The binder, an antibody Fv, covers a largely polar surface of loops and adjoining strands on an FHA domain containing protein from Lentisphaera. All structures and outcomes here are computed, not measured, so real binding may differ.

Target sequence: MKGIKKHRVAFLDIKRLDEQVQTYKLKEGDTIIGRTKDNSIQLAFPNISRHHSKISFSNETYSIEDLESTNGTYVNGISIAKCVLHPNDVIEIGDTHLFYYEREELIS

Starting design: VH: QVQLKESGPGLVAPSQSLSITCTVSGFSLTSYNVHWVRQPPGKGLEWLGVILTNGRTHYNSALMSRVSISKDNSKSQVFLKMKSLQTDDTAMYYCARLKLGDDDDGGGGDYWGQGTSVTVSS VL: QAVVTQESALTTSPGETVTLTCRSSTGAITERQFVNWVQEKPDHLFTGLIGGTSNRTPGVPARFSGSLIGDKAALTITGAQTEDEAIYFCALRFGQILVFGGGTKLTVL

The two are predicted to dock like this:
């Protein structure tokens, strides 16, 4: 029965220290994370590289890649070059934590 | 001016632990990473590890079970601790600030401490 | 893991241009390795010369320059001087770790 269609969408809850969480909805294009304003997600802090990490979508999954950053990209406390993201993964970039999660949304 | 200075025990008995303090000036440990490197007599340089601005550490995999790096940002001090010393741990030990990224951190270059000698002998 | 290789020894004369090289067992060196060059003089005195491939540390003489040439990193001394007689190490970054070369002994006769 075609009464309800659902698709999986992914989000990042972005939290730095004591700041309020900001929610970013991931798109199927590349999401570049870094210090400068030309990034998709700007983290304007000295310990973050100008273009630090990239989240990409392929084969219905999101992956995160470190873009040769000075201080590294971490997933669940482990330094990574590139890895697939799974629900409840915690990304760390500098002092910023990005909480990866997925939700089902209805397609109109 | 940017300076780094190591201070250590000089002589350590085998199987004991080593503690070396790197005191920095002319820059903040919240803005720059600090590396530890050693040179055994007559040999080349061996990287021991790094402490990042946010306190994360990375170590030489051959030594990571024995090496620990920490810091006190407010005191401008970086600490190297190494356990279970053997005679082949005899070396000059250095801390350094190295330019190893594409970051716009206000320029600068590579700065090395004068080093401290550690001899492991009974 | 990566092995970083340098000439073991080179000889030059005052006024000459000499180039020291640094290569990686993993392949061509690019800007992603952020090459560093350090000079060792007696007694165990290390002076950082070049960081991030080509960025000269303030106060280092302009005759020292860093670059990438082909698959290798290079330290060029333009107009070598007798006080440049030293051991020169390169270092390459791989991920979050650093690997030093074996060092090049430069003799200036």
């Amino acid at each position: 029965m075609k009464g309800i269609k659902k698709h999986r969408v992914a989000f990042l809850d972005i939290k730095r220290l004591d700041e309020q969480v900001q929610t970013y909805k991931l798109k199927e294009g590349d999401t570049i994370i870094g210090r400068t304003k030309d990034n998709s997600i700007q983290l304007a802090f000295p310990n973050i590289s100008r273009h630090h990490s990239k989240i990409s979508f392929s084969n219905e999954t999101y992956s995160i890649e470190d873009l040769e950053s000075t201080n590294g990209t971490y997933v669940n406390g482990i330094s990574i070059a590139k890895c697939v993201l799974h629900p409840n993964d915690v990304i760390e970039i500098g002092d910023t934590h990005l909480f990866y999660y997925e939700r089902e949304e209805l397609i109109s | 001016q940017v300076q780094l200075k190591e201070s250590g025990p000089g002589l350590v008995a085998p199987s004991q632990s080593l503690s070396i303090t790197c005191t920095v000036s002319g820059f903040s440990l919240t803005s720059y990473n600090v590396h530890w490197v050693r040179q055994p007599p007559g040999k080349g340089l061996e990287w021991l590890g790094v402490i990042l601005t946010n306190g994360r550490t990375h170590y030489n995999s051959a030594l990571m079970s024995r090496v620990s790096i920490s810091k006190d940002n407010s005191k401008s001090q970086v600490f190297l601790k190494m356990k279970s010393l053997q005679t082949d741990d005899t070396a000059m030990y250095y801390c350094a600030r190295l330019k190893l990224g594409d970051d716009d951190d206000g320029g600068g270059g590579d700065y090395w401490g004068q080093g401290t000698s550690v001899t492991v002998s009974s | 893991q990566a092995v970083v290789t340098q000439e073991s020894a080179l000889t030059t004369s005052p006024g000459e241009t000499v180039t020291l090289t640094c290569r990686s067992s993993t392949g061509a060196i690019t800007e992603r390795q952020f090459v560093n060059w350090v000079q060792e003089k007696p007694d165990h005195l290390f002076t950082g010369l070049i960081g991030g491939t080509s960025n000269r540390t303030p106060g280092v003489p302009a005759r020292f320059s860093g670059s990438l040439i082909g698959d290798k990193a290079a330290l060029t001394i333009t107009g070598a001087q007798t006080e440049d007689e030293a051991i020169y190490f390169c270092a390459l970054r791989f991920g979050q770790i650093l690997v030093f070369g074996g060092g090049t002994k430069l003799t200036v006769l």

Numbering runs sequentially along each chain, not by an antibody scheme. Binder residues are marked heavy-chain or light-chain; all others belong to the target.

## Design 1

Heavy-chain N33D and L52G replace residues that respectively hydrogen-bond to and rest against Asn71, while light-chain R32F replaces an arginine lying against Glu68. Predicted recognition of the target is poorer than with the starting design. The variant has no reliable pose, so its contacts are unknown, but disturbing two partners of Asn71 is a plausible cause.

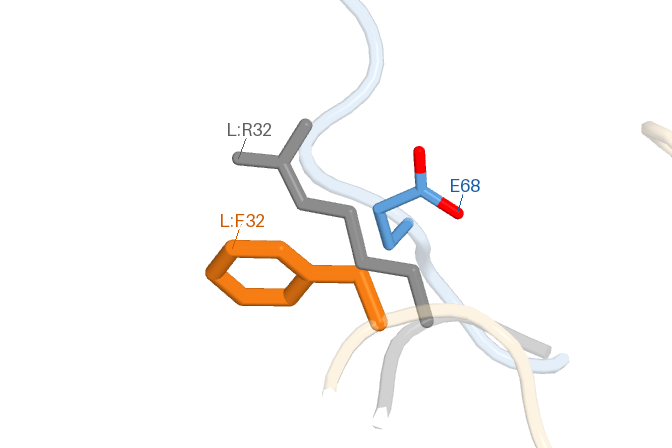
Light-chain R32F near Glu68, overlaid on the earlier pose, with the old side chain gray, the new one orange and the target blue. The close-ups each come from a single predicted structure, whose polar contacts are dashed; a bond that most other predictions lack is treated as absent in the text.

## Design 2

Heavy-chain D102A and D103W replace aspartates salt-bridged to Arg50 and Arg35 respectively, the latter also hydrogen-bonded to Thr70. Light-chain Q96T alters a residue grazing the Ser69 loop. These changes render the binder less potent in the prediction. No pose is dependable, and removing two negative charges opposite arginines probably contributes.

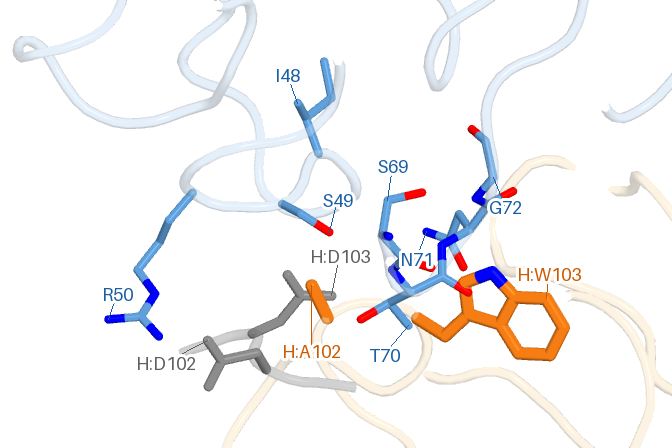
Heavy-chain D103W and D102A, overlaid on the earlier pose near Arg50 and Thr70.

## Design 3

Heavy-chain R56W replaces an arginine that lies against Tyr74, hydrogen-bonds to the Gly77 backbone and pairs with Glu92. Light-chain F34K replaces a ring brushing Glu68. The modelled grip loosens, and the pose becomes uncertain. Rigid, bulky tryptophan may be unable to reach the arginine's polar partners.

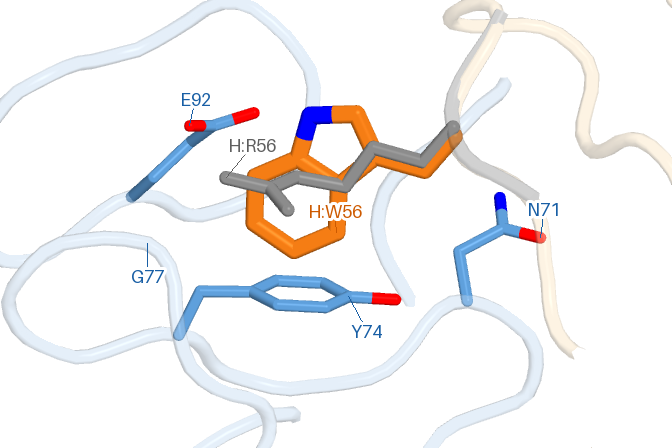
Heavy-chain R56W, overlaid on the earlier pose near Tyr74, Gly77 and Glu92.

## Design 4

Heavy-chain L52S and H58M alter partners of Asn71 and Tyr74 respectively, and light-chain R93Y replaces an arginine hydrogen-bonded to the Ser69 backbone. Following these changes, the complex shows impaired predicted binding. New contacts cannot be assigned, though methionine would be a poor substitute in histidine's hydrogen bond to Tyr74.

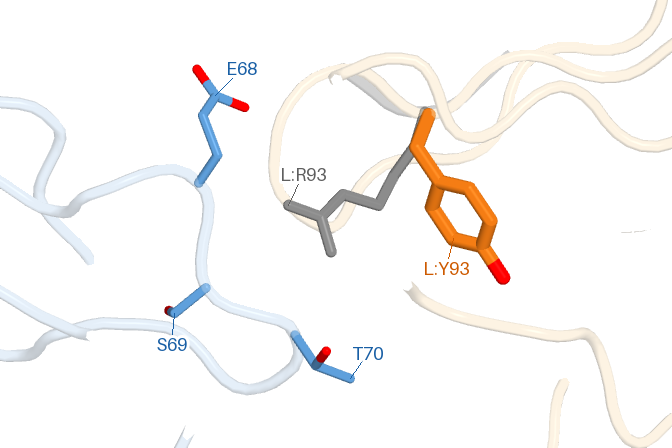
Light-chain R93Y, overlaid on the earlier pose near Glu68, Ser69 and Thr70.

## Design 5

Heavy-chain L52Y and D102N join light-chain R93Y, at positions contacting Asn71, Arg50 and Ser69 respectively. Computed recognition is poorer, with no trustworthy pose. Asparagine keeps aspartate's shape but cannot form a salt bridge with Arg50, which may account for part of the loss.

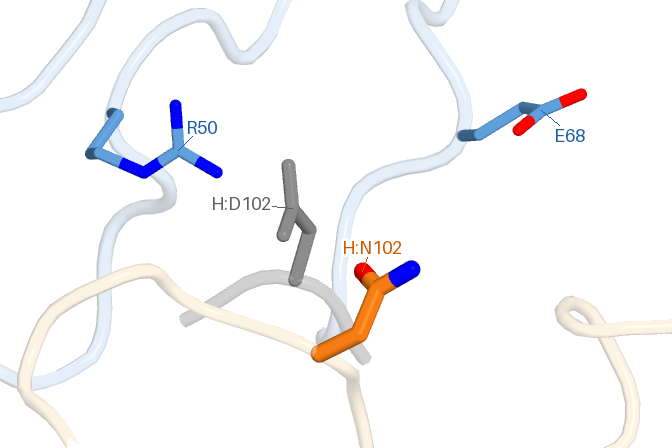
Heavy-chain D102N with Arg50 and Glu68.

## Design 6

Heavy-chain N54Y and light-chain R93V replace residues hydrogen-bonded to the backbones of Gly94 and Ser69, while heavy-chain D103W removes a partner of Arg35 and Thr70. The trio is expected to render the binder less potent. Its placement is unresolved, but these more hydrophobic side chains may suit the polar partners poorly. The starting sequence remains the working design.

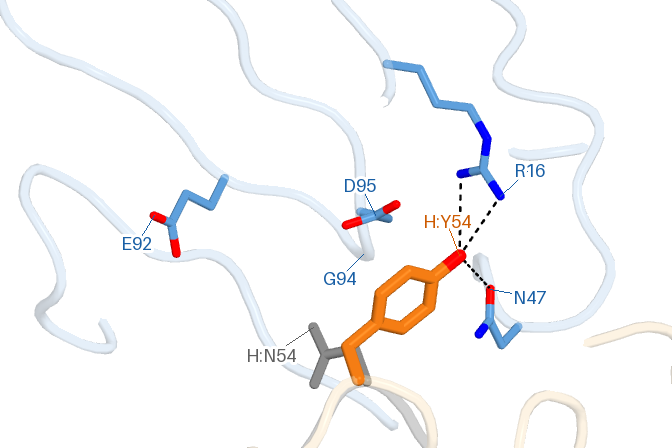
Heavy-chain N54Y with Asn47, Gly94 and Asp95.

## Design 7

Heavy-chain R56H changes the partner of Tyr74, Gly77 and Glu92. Heavy-chain D105E and light-chain Q33R alter residues without lasting target contacts. The predicted grip tightens, and this becomes the working design.

Histidine still rests against Tyr74 and meets Glu92 through packing and a hydrogen bond. Light-chain Arg33 forms a salt bridge with Glu68 as light-chain Arg32 loses its packing there, and light-chain Gln96 gains a hydrogen bond to the Ser69 backbone. Heavy-chain Glu105 stays unengaged. The new polar contacts may outweigh the lost salt bridge to Glu92.

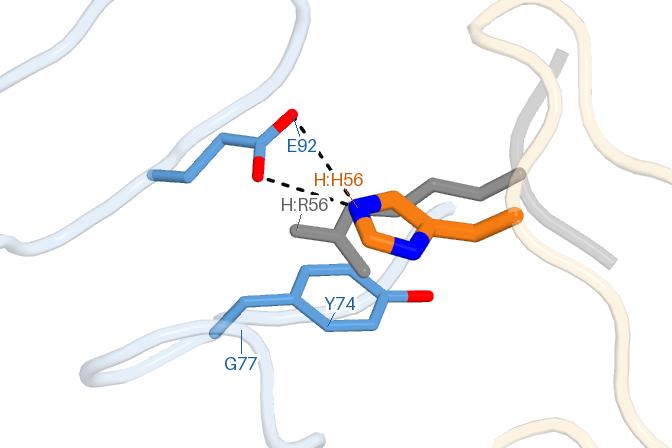
Heavy-chain R56H with Tyr74, Gly77 and Glu92.

## Design 8

Heavy-chain H58Y enlarges the ring hydrogen-bonded to Tyr74, and heavy-chain D102Q neutralizes the partner of Arg50. Following these changes, modelled binding is severely impaired relative to the working design. Without a credible pose, crowding at Tyr74 and the missing charge both remain possible explanations.

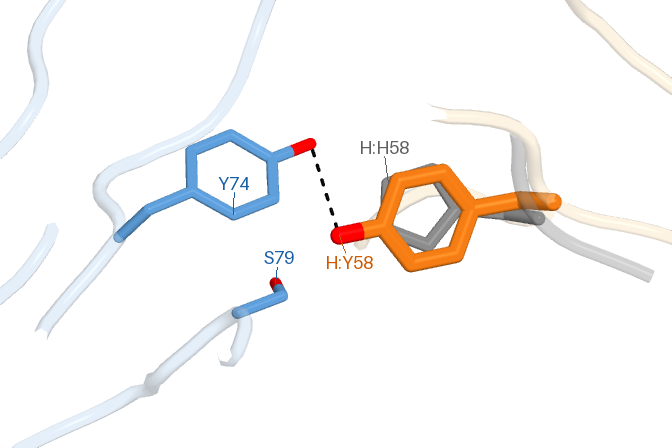
Heavy-chain H58Y with Tyr74 and Ser79.

## Design 9

Light-chain R32Y replaces a residue now only skimming Glu68. Light-chain Q96L replaces the glutamine that bonds to the Ser69 backbone and leans on Asn71. Predicted recognition is much poorer, and the pose is unclear. Leucine has no amide to offer backbone groups, which is a likely cost.

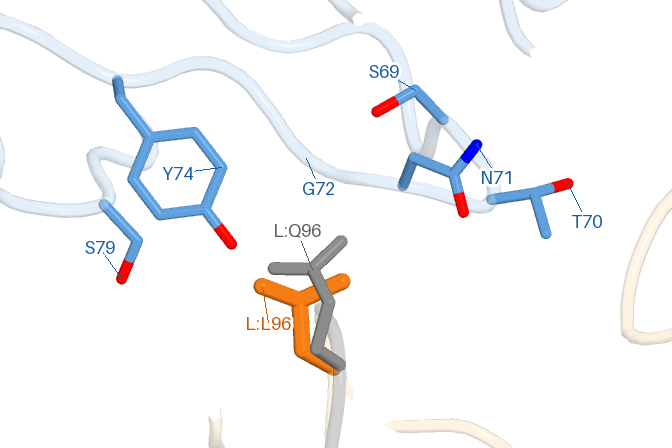
Light-chain Q96L with Ser69, Thr70, Asn71 and Gly72.

## Design 10

Heavy-chain N54D and H58N and light-chain Q96R alter hydrogen-bond partners of Gly94, Tyr74 and Ser69 respectively. They render the binder far less potent in the model, with no settled pose. All three replacements are polar, suggesting that length, charge and donor placement matter beyond polarity alone.

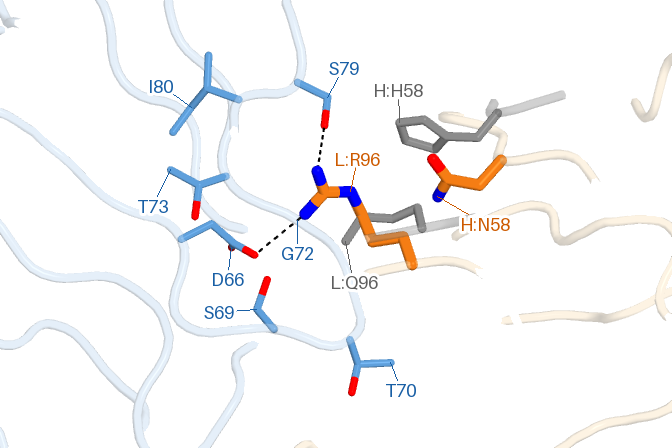
Light-chain Q96R and heavy-chain H58N with Asp66, Ser69, Thr70 and Ser79.

## Design 11

Heavy-chain L52I reshapes the side chain against Asn71. Light-chain F94Y changes a residue with no stable contact, and light-chain G95F a glycine scarcely reaching Glu68. The computed grip tightens greatly, and all three changes carry forward.

Isoleucine keeps the Asn71 contact, while the tyrosine only brushes Glu68. Light-chain Phe95 lies against Asp66 and Glu68, its backbone hydrogen-bonding to the latter, and light-chain Gln96 adds a hydrogen bond to Asp66. Covering more surface here probably helps, although no change is tested alone.

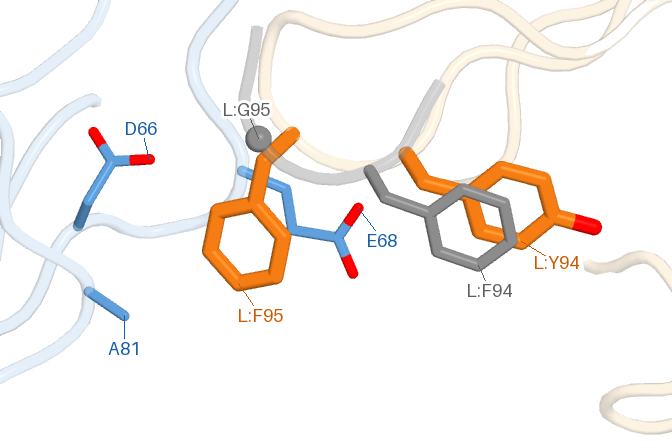
Light-chain G95F and F94Y with Asp66, Glu68 and Ala81.

## Design 12

Heavy-chain I52F enlarges a partner of Asn71, heavy-chain L100I alters a residue grazing Thr70, and light-chain F95Y adds a hydroxyl to the ring against Asp66 and Glu68. Following these changes, predicted binding is greatly impaired.

The phenylalanine still meets Asn71, but the isoleucine has no lasting contact and the tyrosine keeps only its packing against Glu68. Light-chain Arg93 and Gln96 also lose packing, so their loop may sit less well, despite new contacts from heavy-chain Asp103.

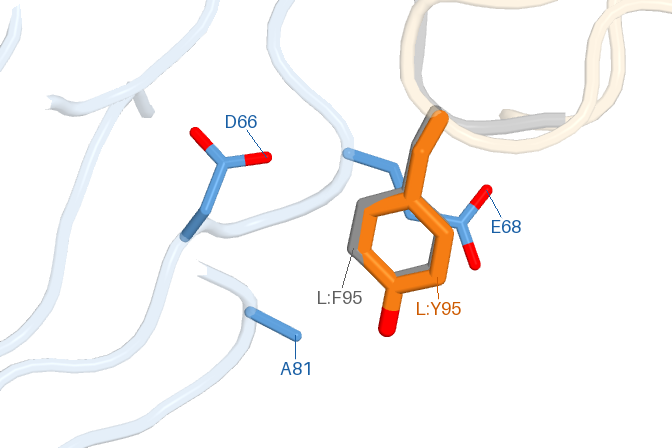
Light-chain F95Y with Asp66, Glu68 and Ala81.

## Design 13

Heavy-chain G101D and G107K replace two glycines, the first just reaching Thr70 and the second making no persistent contact. Recognition is predicted to be better, making this the working design.

The new aspartate hydrogen-bonds to Thr70, while the lysine finds no steady partner. Heavy-chain Asp103 gains salt bridges with Arg35 and Arg50. Replacing flexible glycines may help hold this acidic loop against the arginines.

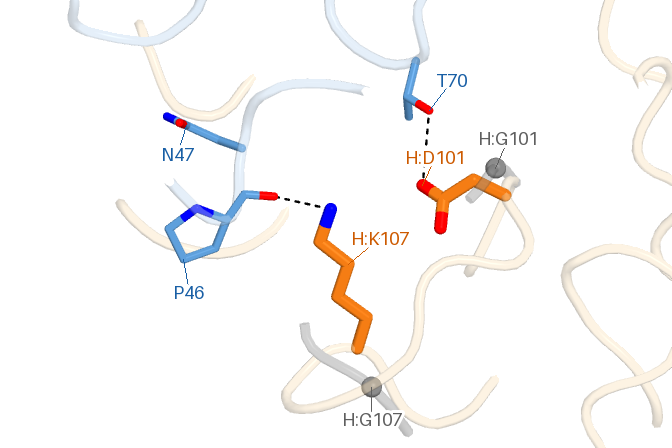
Heavy-chain G101D and G107K with Pro46, Asn47 and Thr70.

## Design 14

Heavy-chain D101E lengthens the side chain bonded to Thr70. Light-chain Y94L and F95I remove rings that respectively skim Glu68 and cover Asp66 and Glu68. The expected grip loosens sharply, leaving no reliable pose. Glutamate may overshoot Thr70, or beta-branched isoleucine may fit the light-chain loop poorly.

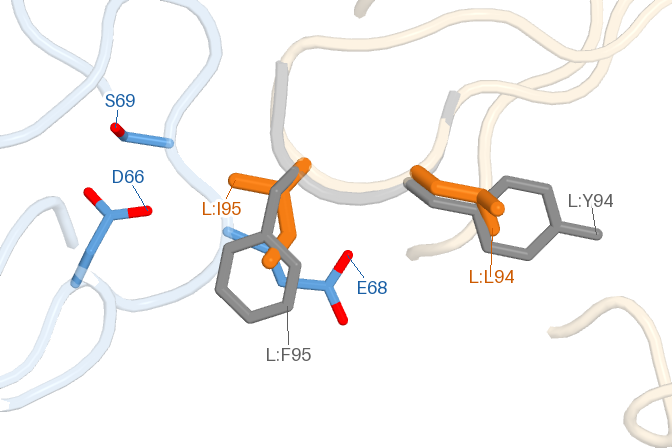
Light-chain F95I and Y94L, overlaid on the earlier pose near Asp66, Glu68 and Ser69.

## Design 15

Light-chain F95R replaces the ring against Asp66 and Glu68, while heavy-chain G106N and light-chain E31K alter residues lacking stable contacts. Following these changes, the complex shows improved predicted binding, and all three are kept.

The arginine hydrogen-bonds to Ser79 and the Ile80 backbone and rests against Ala81; the other two remain unengaged. Light-chain Gln96 adds a bond to the Thr70 backbone, though light-chain Arg33 loses its salt bridge. Arginine's long reach to new partners plausibly outweighs the contacts given up.

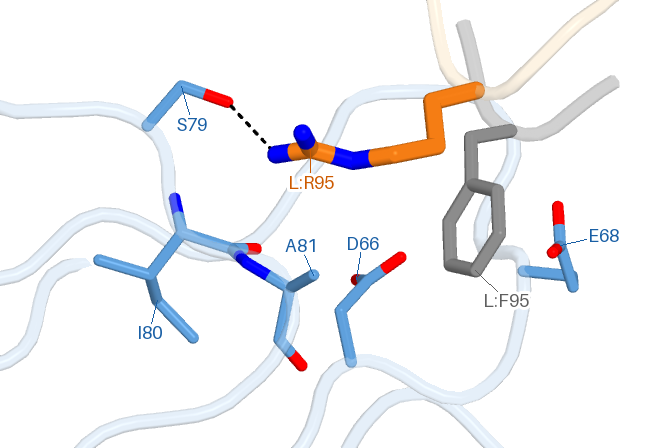
Light-chain F95R with Asp66, Glu68, Ser79, Ile80 and Ala81.

## What the target wants

Design 15 is the best overall, with predicted binding far better than at the start and a confidently modelled interface.

Final design: VH: QVQLKESGPGLVAPSQSLSITCTVSGFSLTSYNVHWVRQPPGKGLEWLGVIITNGHTHYNSALMSRVSISKDNSKSQVFLKMKSLQTDDTAMYYCARLKLDDDDENKGGDYWGQGTSVTVSS VL: QAVVTQESALTTSPGETVTLTCRSSTGAITKRRFVNWVQEKPDHLFTGLIGGTSNRTPGVPARFSGSLIGDKAALTITGAQTEDEAIYFCALRYRQILVFGGGTKLTVL

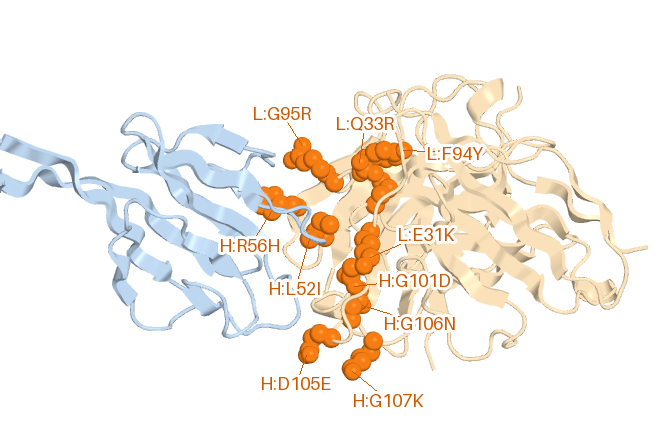
The final complex, with the target pale blue, the binder pale orange and side chains that differ from the start as orange spheres.

The predictions favor an acidic heavy-chain loop, with Asp101 hydrogen-bonded to the target's Thr70, and Asp102 and Asp103 facing its Arg50 and Arg35. Around Asn71, they favor heavy-chain Asn33 for hydrogen bonding and a medium aliphatic side chain such as heavy-chain Ile52 for packing. Heavy-chain Asn54 serves the Gly94 backbone, while the compact polar rings of heavy-chain His56 and His58 suit Tyr74 and Glu92.

Light-chain Arg93 and Gln96 supply hydrogen bonds to the target backbone from Glu68 to Thr70. Light-chain position 95 accommodates phenylalanine or, in the best design, arginine, whereas tyrosine and isoleucine appear only in poorer variants.

The predictions discourage neutralizing the heavy-chain aspartates, placing tiny or aromatic residues at heavy-chain position 52, and trading backbone-binding polar groups for hydrophobic ones. Because every design combines changes, each preference for a single position remains an inference.